# Designing a minibinder against a VOC domain-containing protein

Target sequence: MSGATVIPTLRYRDAVAAIRFLRDAFGFRELLVVPGAEGTVAHAELTHGTGMVMVSSTTDGRDGRTPFQGGPAWLYVIVDDVQAHHDRAVANGAEIVSPPKAEEYGGSSYTAADSEDNQWTFGSYRPEGW

Starting binder sequence: QKLHTIEVAYTPDGEAIIRYGNHVKRFTISEDLTDYSLFILHNILSFYGFSSDVYEDDDGDKVLEAEFEASEEEAEDIYFSLAAALRVIAERRR

Computed backbone of the complex, before any changes:
């Protein structure tokens, strides 16, 4: 079995809060969290099933060096029980962009925003051959 | 802005040693986690916009060397984060 070979890197202004939200609302597991200075996150790895995202704090550009400032992301995450996942997200304050619905291609999905407006679609459909 | 150098040496017997000026810290990091540790340190440096070199020294240690221009405060923040990474990795169970 092969795992995912694409690992999104996400940056948050408040990465501590974002990691808590991803854990509590979306069911991510903290694999590694490296603190940075002054309450920031230097590097974090969060897993969901066989997938992973990397998370860190944005920088303030103090020395004129501004690293990559990727825009808001939209991610698809495969989950077995879409309704249960959605209910947990709502209970933990997630903003629901699109409520759970059956999909013409099979399975169901919902879409929620995280604490800093990345969009996450959680669905039970697995793309053909995946 | 001043030139700063941070080095991390990984010995074959499972020790990681970070050096920055007069600061030296040692961690027990099993040899099979050396590449993982290097990946994380590279990633942290990249978020500050800096790169690093990795080479093997005469003692057989694998050495990551970061040389960069930054304020004293930013260099200390980077050192804190790299040392924290080594600590977190050292505490990780297999």
């Amino acid at each position: 079995m092969s795992g995912a070979t694409v690992i999104p890197t996400l940056r948050y202004r408040d990465a501590v809060a974002a990691i808590r939200f991803l854990r509590d609302a979306f069911g991510f597991r903290e694999l590694l969290v490296v603190p940075g200075a002054e309450g920031t996150v230097a590097h974090a790895e969060l897993t969901h099933g066989t997938g992973m995202v990397m998370v860190s704090s944005t920088t303030d550009g103090r020395d004129g060096r501004t690293p990559f400032q990727g825009g808001p992301a939209w991610l698809y995450v495969i989950v077995d029980d879409v309704q249960a996942h959605h209910d947990r997200a709502v209970a933990n304050g997630a903003e629901i962009v699109s409520p759970p619905k059956a999909e013409e291609y099979g399975g169901s999905s919902y879409t929620a925003a995280d604490s800093e407006d990345n969009q996450w679609t959680f669905g039970s459909y697995r793309p053909e051959g995946w | 802005q001043k030139l700063h150098t941070i080095e991390v040496a990984y010995t074959p017997d499972g020790e990681a040693i970070i050096r920055y000026g007069n600061h030296v810290k040692r961690f027990t990091i099993s040899e099979d986690l050396t590449d993982y540790s290097l990946f994380i340190l590279h990633n942290i440096l990249s978020f500050y916009g800096f790169s690093s070199d990795v080479y093997e020294d005469d003692d057989g240690d694998k050495v990551l060397e970061a040389e960069f221009e930054a304020s004293e405060e930013e260099a200390e923040d980077i050192y804190f984060s790299l040392a924290a990474a080594l600590r977190v990795i050292a505490e990780r169970r297999r």

All structures and binding outcomes here are computed predictions, not laboratory measurements.

## Mutant 1: Y36F

The starting binder is the first parent sequence. Its Tyr36, in helix 1, lies against target Glu45 and hydrogen-bonds to it. What does Y36F, which removes the hydroxyl, do to binding?

The mutant is predicted to bind much more weakly and is dropped. It cannot be placed reliably on the target. Phenylalanine keeps the ring but cannot donate a hydrogen bond, which suggests that the bond to Glu45 anchors the binder.

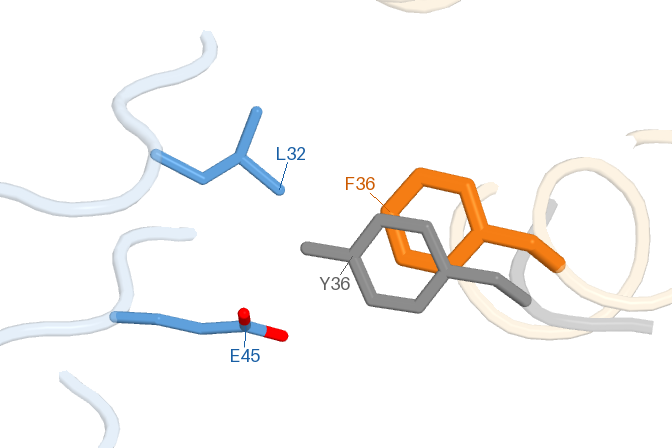
Y36F near target Leu32 and Glu45, with the old side chain gray, the new one orange and target residues blue. Dashes in these pictures mark polar contacts in a single prediction; the text counts only contacts that most of the models share.

## Mutant 2: I40V

Binder Ile40, in helix 1, rests against target Leu32 and His43. How does I40V, one carbon smaller, compare?

Much tighter binding is predicted, and this becomes the parent sequence. Val40 keeps both partners. Binder Arg92 gains a hydrogen bond to the target's Leu31 backbone, while binder Phe47 and Ala84 lose touch with target Ser56 and Pro35, respectively. The smaller side chain may let the helix seat better.

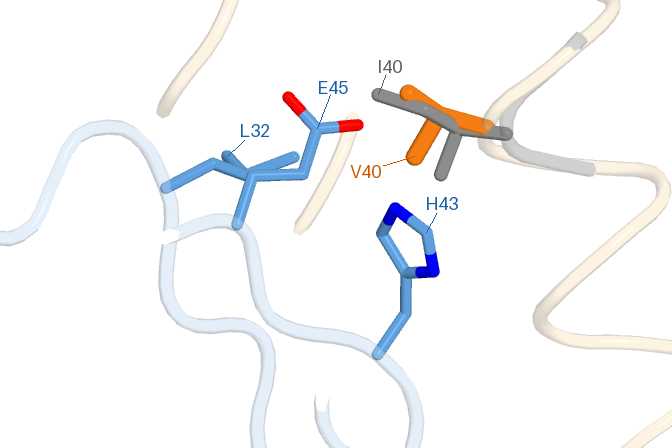
I40V with target Leu32, His43 and Glu45.

## Mutant 3: F47L/D77S

Binder Phe47, in helix 1, covers target Val41, Ala42, Ser57, Thr59 and Phe68, and Asp77, in helix 2, meets target Ala37. What follows from F47L/D77S?

The pair is predicted to bind more weakly, so the parent sequence stays. Leu47 contacts target Arg11 and Ser56 instead, and Ser77 only grazes Ala37. Binder Phe80 gains contacts, but binder Tyr48 loses its hydrogen bond to the Ala37 backbone, and binder Glu74 its salt bridge to target Arg65. These polar losses may matter, though neither mutation can be blamed alone.

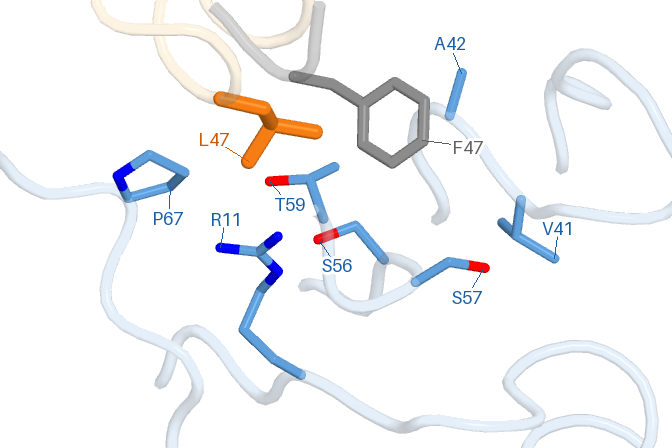
F47L with nearby target residues, including Arg11, Val41, Ala42 and Ser56.

## Mutant 4: A9V

Binder Ala9, in strand 1, has no consistent contact with the target. Does A9V make a difference?

Predicted binding is about the same, and the mutation is not kept. Val9 does not engage the target either, which probably explains the result.

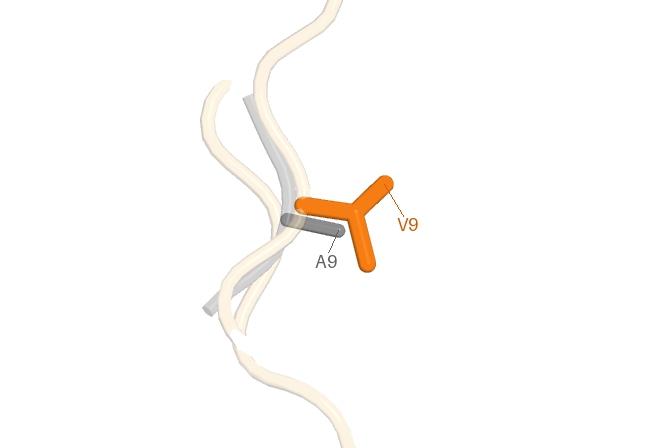
A9V, with no target residue close enough to be drawn.

## Mutant 5: E74W

Binder Glu74, in helix 2, forms salt bridges with target Arg62 and Arg65, but also sits near the like-charged Asp63. What happens with E74W?

This mutant is predicted to bind more weakly and is set aside. Trp74 leans on Arg62 but cannot form salt bridges, and binder Phe47 loses target Phe68. Charge pairing seems to be worth more than the ring's contact and any relief from Asp63.

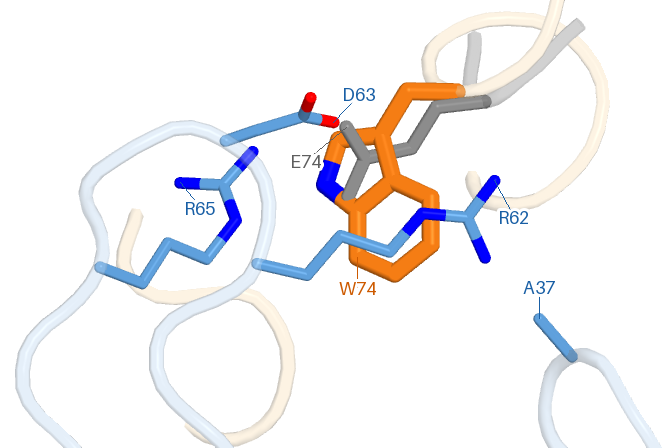
E74W with target Arg62, Asp63 and Arg65.

## Mutant 6: V40M

Binder Val40 touches target Leu32 and His43. How does the longer, flexible side chain of V40M fare?

The prediction is for much weaker binding, and valine stays. Met40 has the same two partners, so the contacts alone do not explain the drop. Since valine also outperforms isoleucine, space here is probably limited.

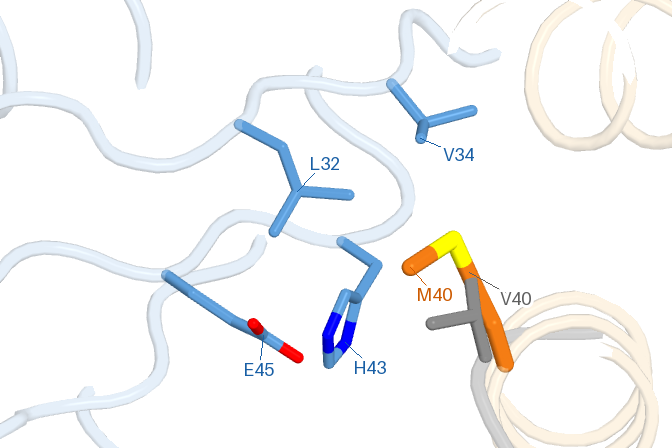
V40M with target Leu32, Val34, His43 and Glu45.

## Mutant 7: Q1R/Y36F

Binder Gln1, at the N-terminus, brushes target Asp63, while Tyr36 hydrogen-bonds to target Glu45. What does Q1R/Y36F do?

It is predicted to bind much more weakly and is discarded. No dependable bound arrangement emerges. Y36F alone did the same to the starting binder, making it the likely cause; the effect of Arg1 cannot be separated.

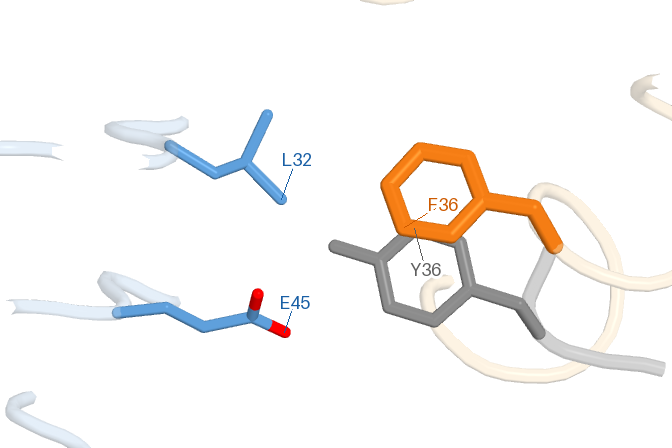
Y36F in the double mutant, with target Leu32 and Glu45.

## Mutant 8: F47Y

Binder Phe47 spans target Val41, Ala42, Ser57, Thr59 and Phe68. What comes of adding a hydroxyl with F47Y?

Predicted affinity hardly moves, and the parent sequence stands. Tyr47 trades Phe68 for Ser56 and keeps the other four partners, while binder Val40 loses target His43. The two rings appear to do similar work.

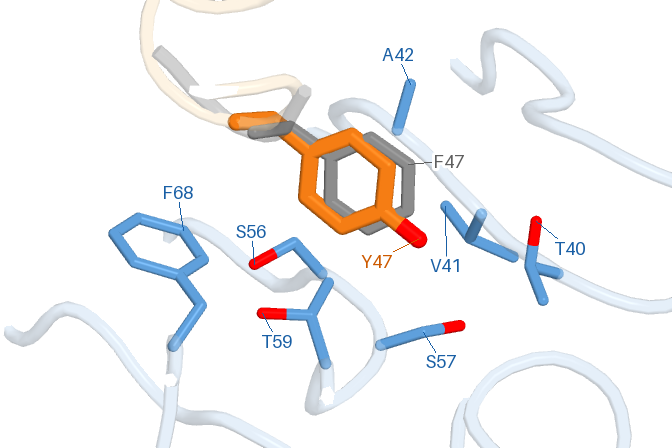
F47Y with target Val41, Ala42, Ser56, Ser57, Thr59 and Phe68.

## Mutant 9: Y36W

Binder Tyr36 offers target Glu45 both a ring and a hydroxyl. How does Y36W compare?

The mutant is predicted to bind about as tightly and is not adopted. Trp36 still hydrogen-bonds to Glu45 and lies against target Leu31 and Leu32, while binder Arg92 stops resting on Leu31. The indole NH can evidently stand in for the hydroxyl, something phenylalanine cannot offer.

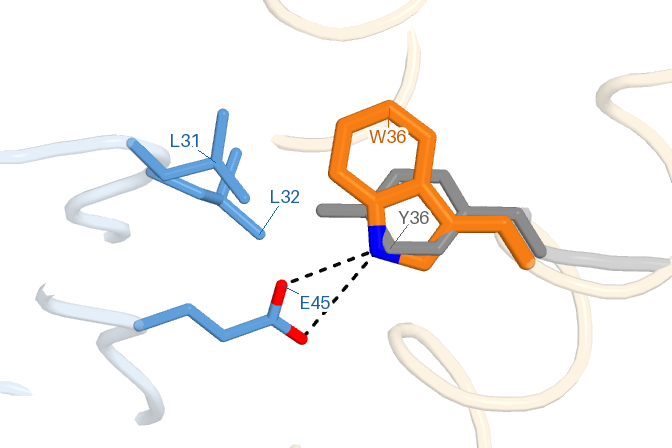
Y36W with target Leu31, Leu32 and Glu45.

## Mutant 10: R92L

Binder Arg92, in helix 2, lies along target Leu31 and hydrogen-bonds to its backbone. What is the effect of R92L?

No real change in binding is predicted, and arginine stays. Leu92 only skims Leu31, while binder Ile89 gains contact with target Leu32. Either the hydrogen bond contributes little or the new hydrophobic contact offsets its loss.

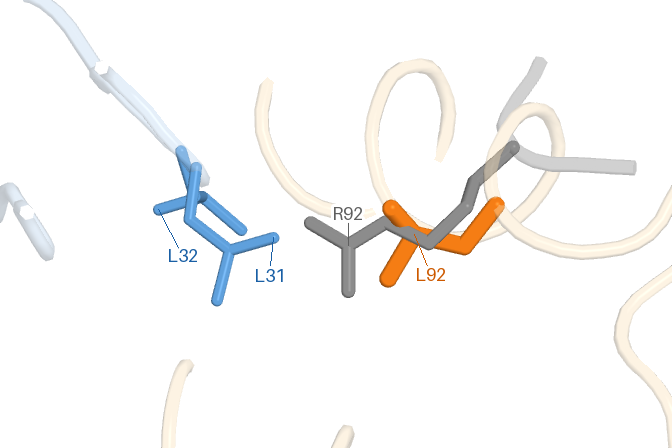
R92L with target Leu31 and Leu32.

## Mutant 11: Y36Q

Binder Tyr36 is the hydrogen-bond partner of target Glu45. What happens when Y36Q puts an amide there?

Weaker binding is predicted, so tyrosine remains. Gln36 misses Glu45 and hardly reaches target Leu32. The binder moves, forming some new contacts but losing those of its Val40, Ile44 and Phe47 with target Leu32, Val34 and Val41, respectively. A donor alone seems insufficient; a rigid ring probably holds it in position.

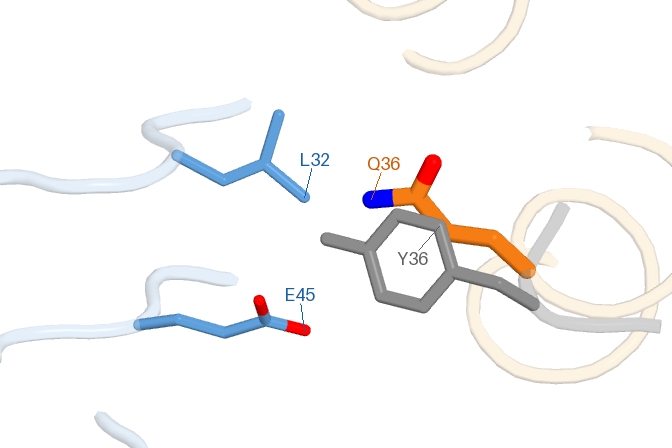
Y36Q with target Leu32 and Glu45.

## Mutant 12: F47S/E69S

Binder Phe47 covers the patch around target Val41 and Thr59, and Glu69, in strand 5, lightly touches target Arg65. How does F47S/E69S fare?

It is predicted to bind about as well as the parent sequence, which is retained. The binder settles differently, with Ser47 making backbone hydrogen bonds to target Arg11 and Thr59, and Ser69 out of regular contact. Binder Ile44, Phe80 and Ala84 gain contacts, while Tyr48 and Ser81 lose hydrogen bonds. The rearrangement may compensate for the missing ring, though the two mutations' effects cannot be separated.

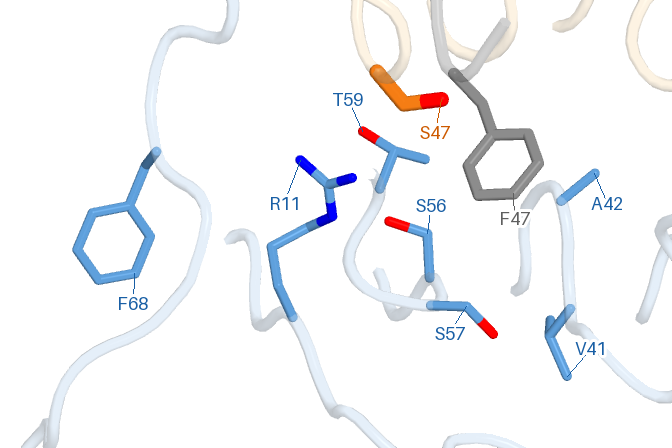
F47S with nearby target residues, including Arg11, Val41, Thr59 and Phe68.

## Mutant 13: E69I

Binder Glu69 makes only glancing contact with target Arg65. Does E69I alter binding?

The prediction is essentially unchanged, and the mutation is left behind. Ile69 is just as marginal, so this charge seems unimportant. The bonds from binder Glu74 to target Arg62 and from binder Arg92 to target Leu31 disappear without evident cost.

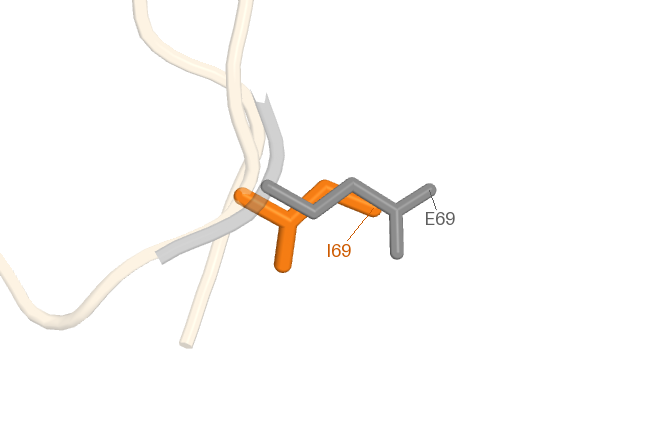
E69I, with no target residue close enough to be drawn.

## Mutant 14: E74A

Binder Glu74 pairs with target Arg62 and Arg65, close to Asp63. What does trimming it with E74A do?

This mutant is predicted to bind much more weakly and is rejected. Ala74 scarcely reaches Asp63 and forms no salt bridges. Binder Tyr48 and Phe50 also lose Arg65, and binder Phe47 loses target Phe68. Glutamate probably holds this target loop against the binder; tryptophan's contact with Arg62 may explain its milder penalty.

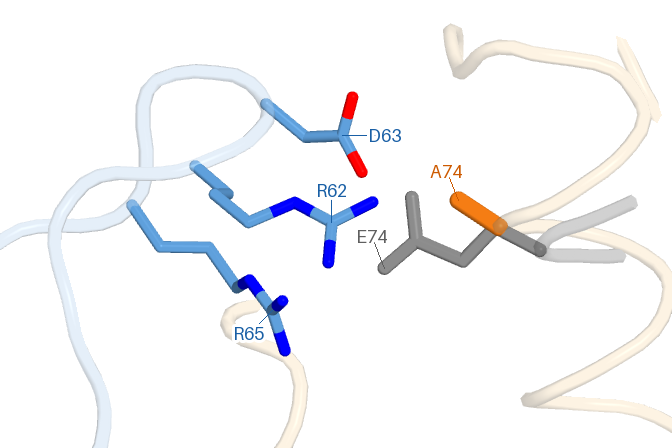
E74A with target Arg62, Asp63 and Arg65.

## Mutant 15: V88L

Binder Val88, in helix 2, touches target Leu32. What does the extra carbon of V88L bring?

The mutant is predicted to bind more tightly and becomes the parent sequence. Leu88 reaches both Leu32 and target Val34, likely burying more of this hydrophobic strand surface.

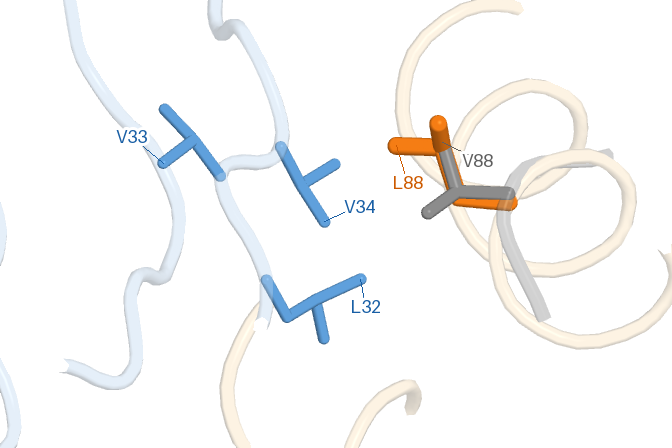
V88L with target Leu32, Val33 and Val34.

## Mutant 16: I44V/R93F

Binder Ile44, in helix 1, sits against target Val34 and Ala42, while Arg93, in helix 2, has no lasting target contact. What results from I44V/R93F?

Tighter binding is predicted, and both mutations are kept. Val44 retains both partners, and Phe93 remains off the interface. Binder Phe47 adds target Thr40, while binder Glu74 loses target Arg62 but keeps Arg65. Helix 1 may fit more closely, but neither mutation is tested alone, so neither can take the credit.

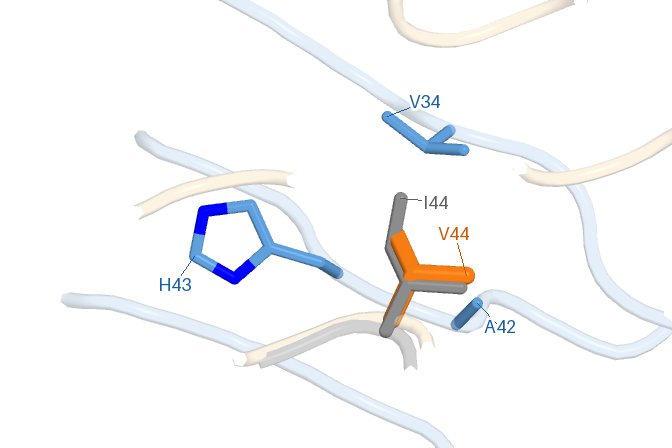
I44V with target Val34, Ala42 and His43.

## The final design

The best design carries I40V/I44V/V88L/R93F and is predicted to bind much more tightly than the starting binder.

Final sequence: QKLHTIEVAYTPDGEAIIRYGNHVKRFTISEDLTDYSLFVLHNVLSFYGFSSDVYEDDDGDKVLEAEFEASEEEAEDIYFSLAAALRLIAERFR

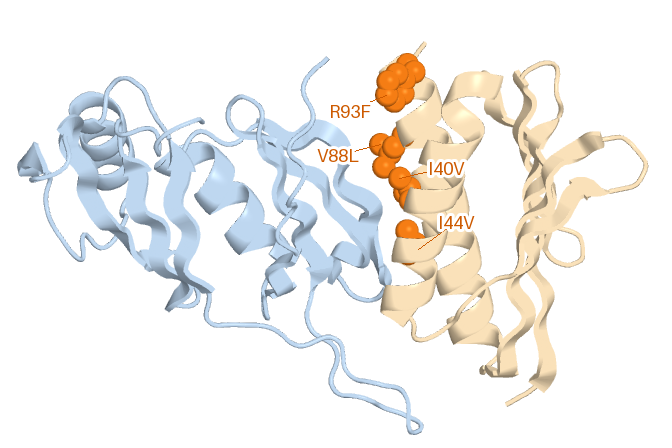
The final complex, with the target pale blue, the binder pale orange and side chains that differ from the start as orange spheres.

## What this target wants from a binder

The predictions favor two helices laid against the target's strands, with two polar anchors. Binder position 36 needs an aromatic hydrogen-bond donor, tyrosine or tryptophan, for target Glu45. Position 74 favors glutamate, whose salt bridge to target Arg65 appears more important than the one to Arg62.

Hydrophobic size is best chosen site by site. The predictions favor compact valine at binder position 40, against target Leu32 and His43, and longer leucine at 88, across target Leu32 and Val34. Valine suits position 44, at least alongside Phe93. Position 47 accepts either phenylalanine or tyrosine, and even serine in a rearranged double mutant. The substitutions tried at 9, 69 and 92 make little difference.

The changes to avoid, on these predictions, are phenylalanine or glutamine at 36, side chains larger than valine at 40, loss of the negative charge at 74, and the F47L/D77S pair.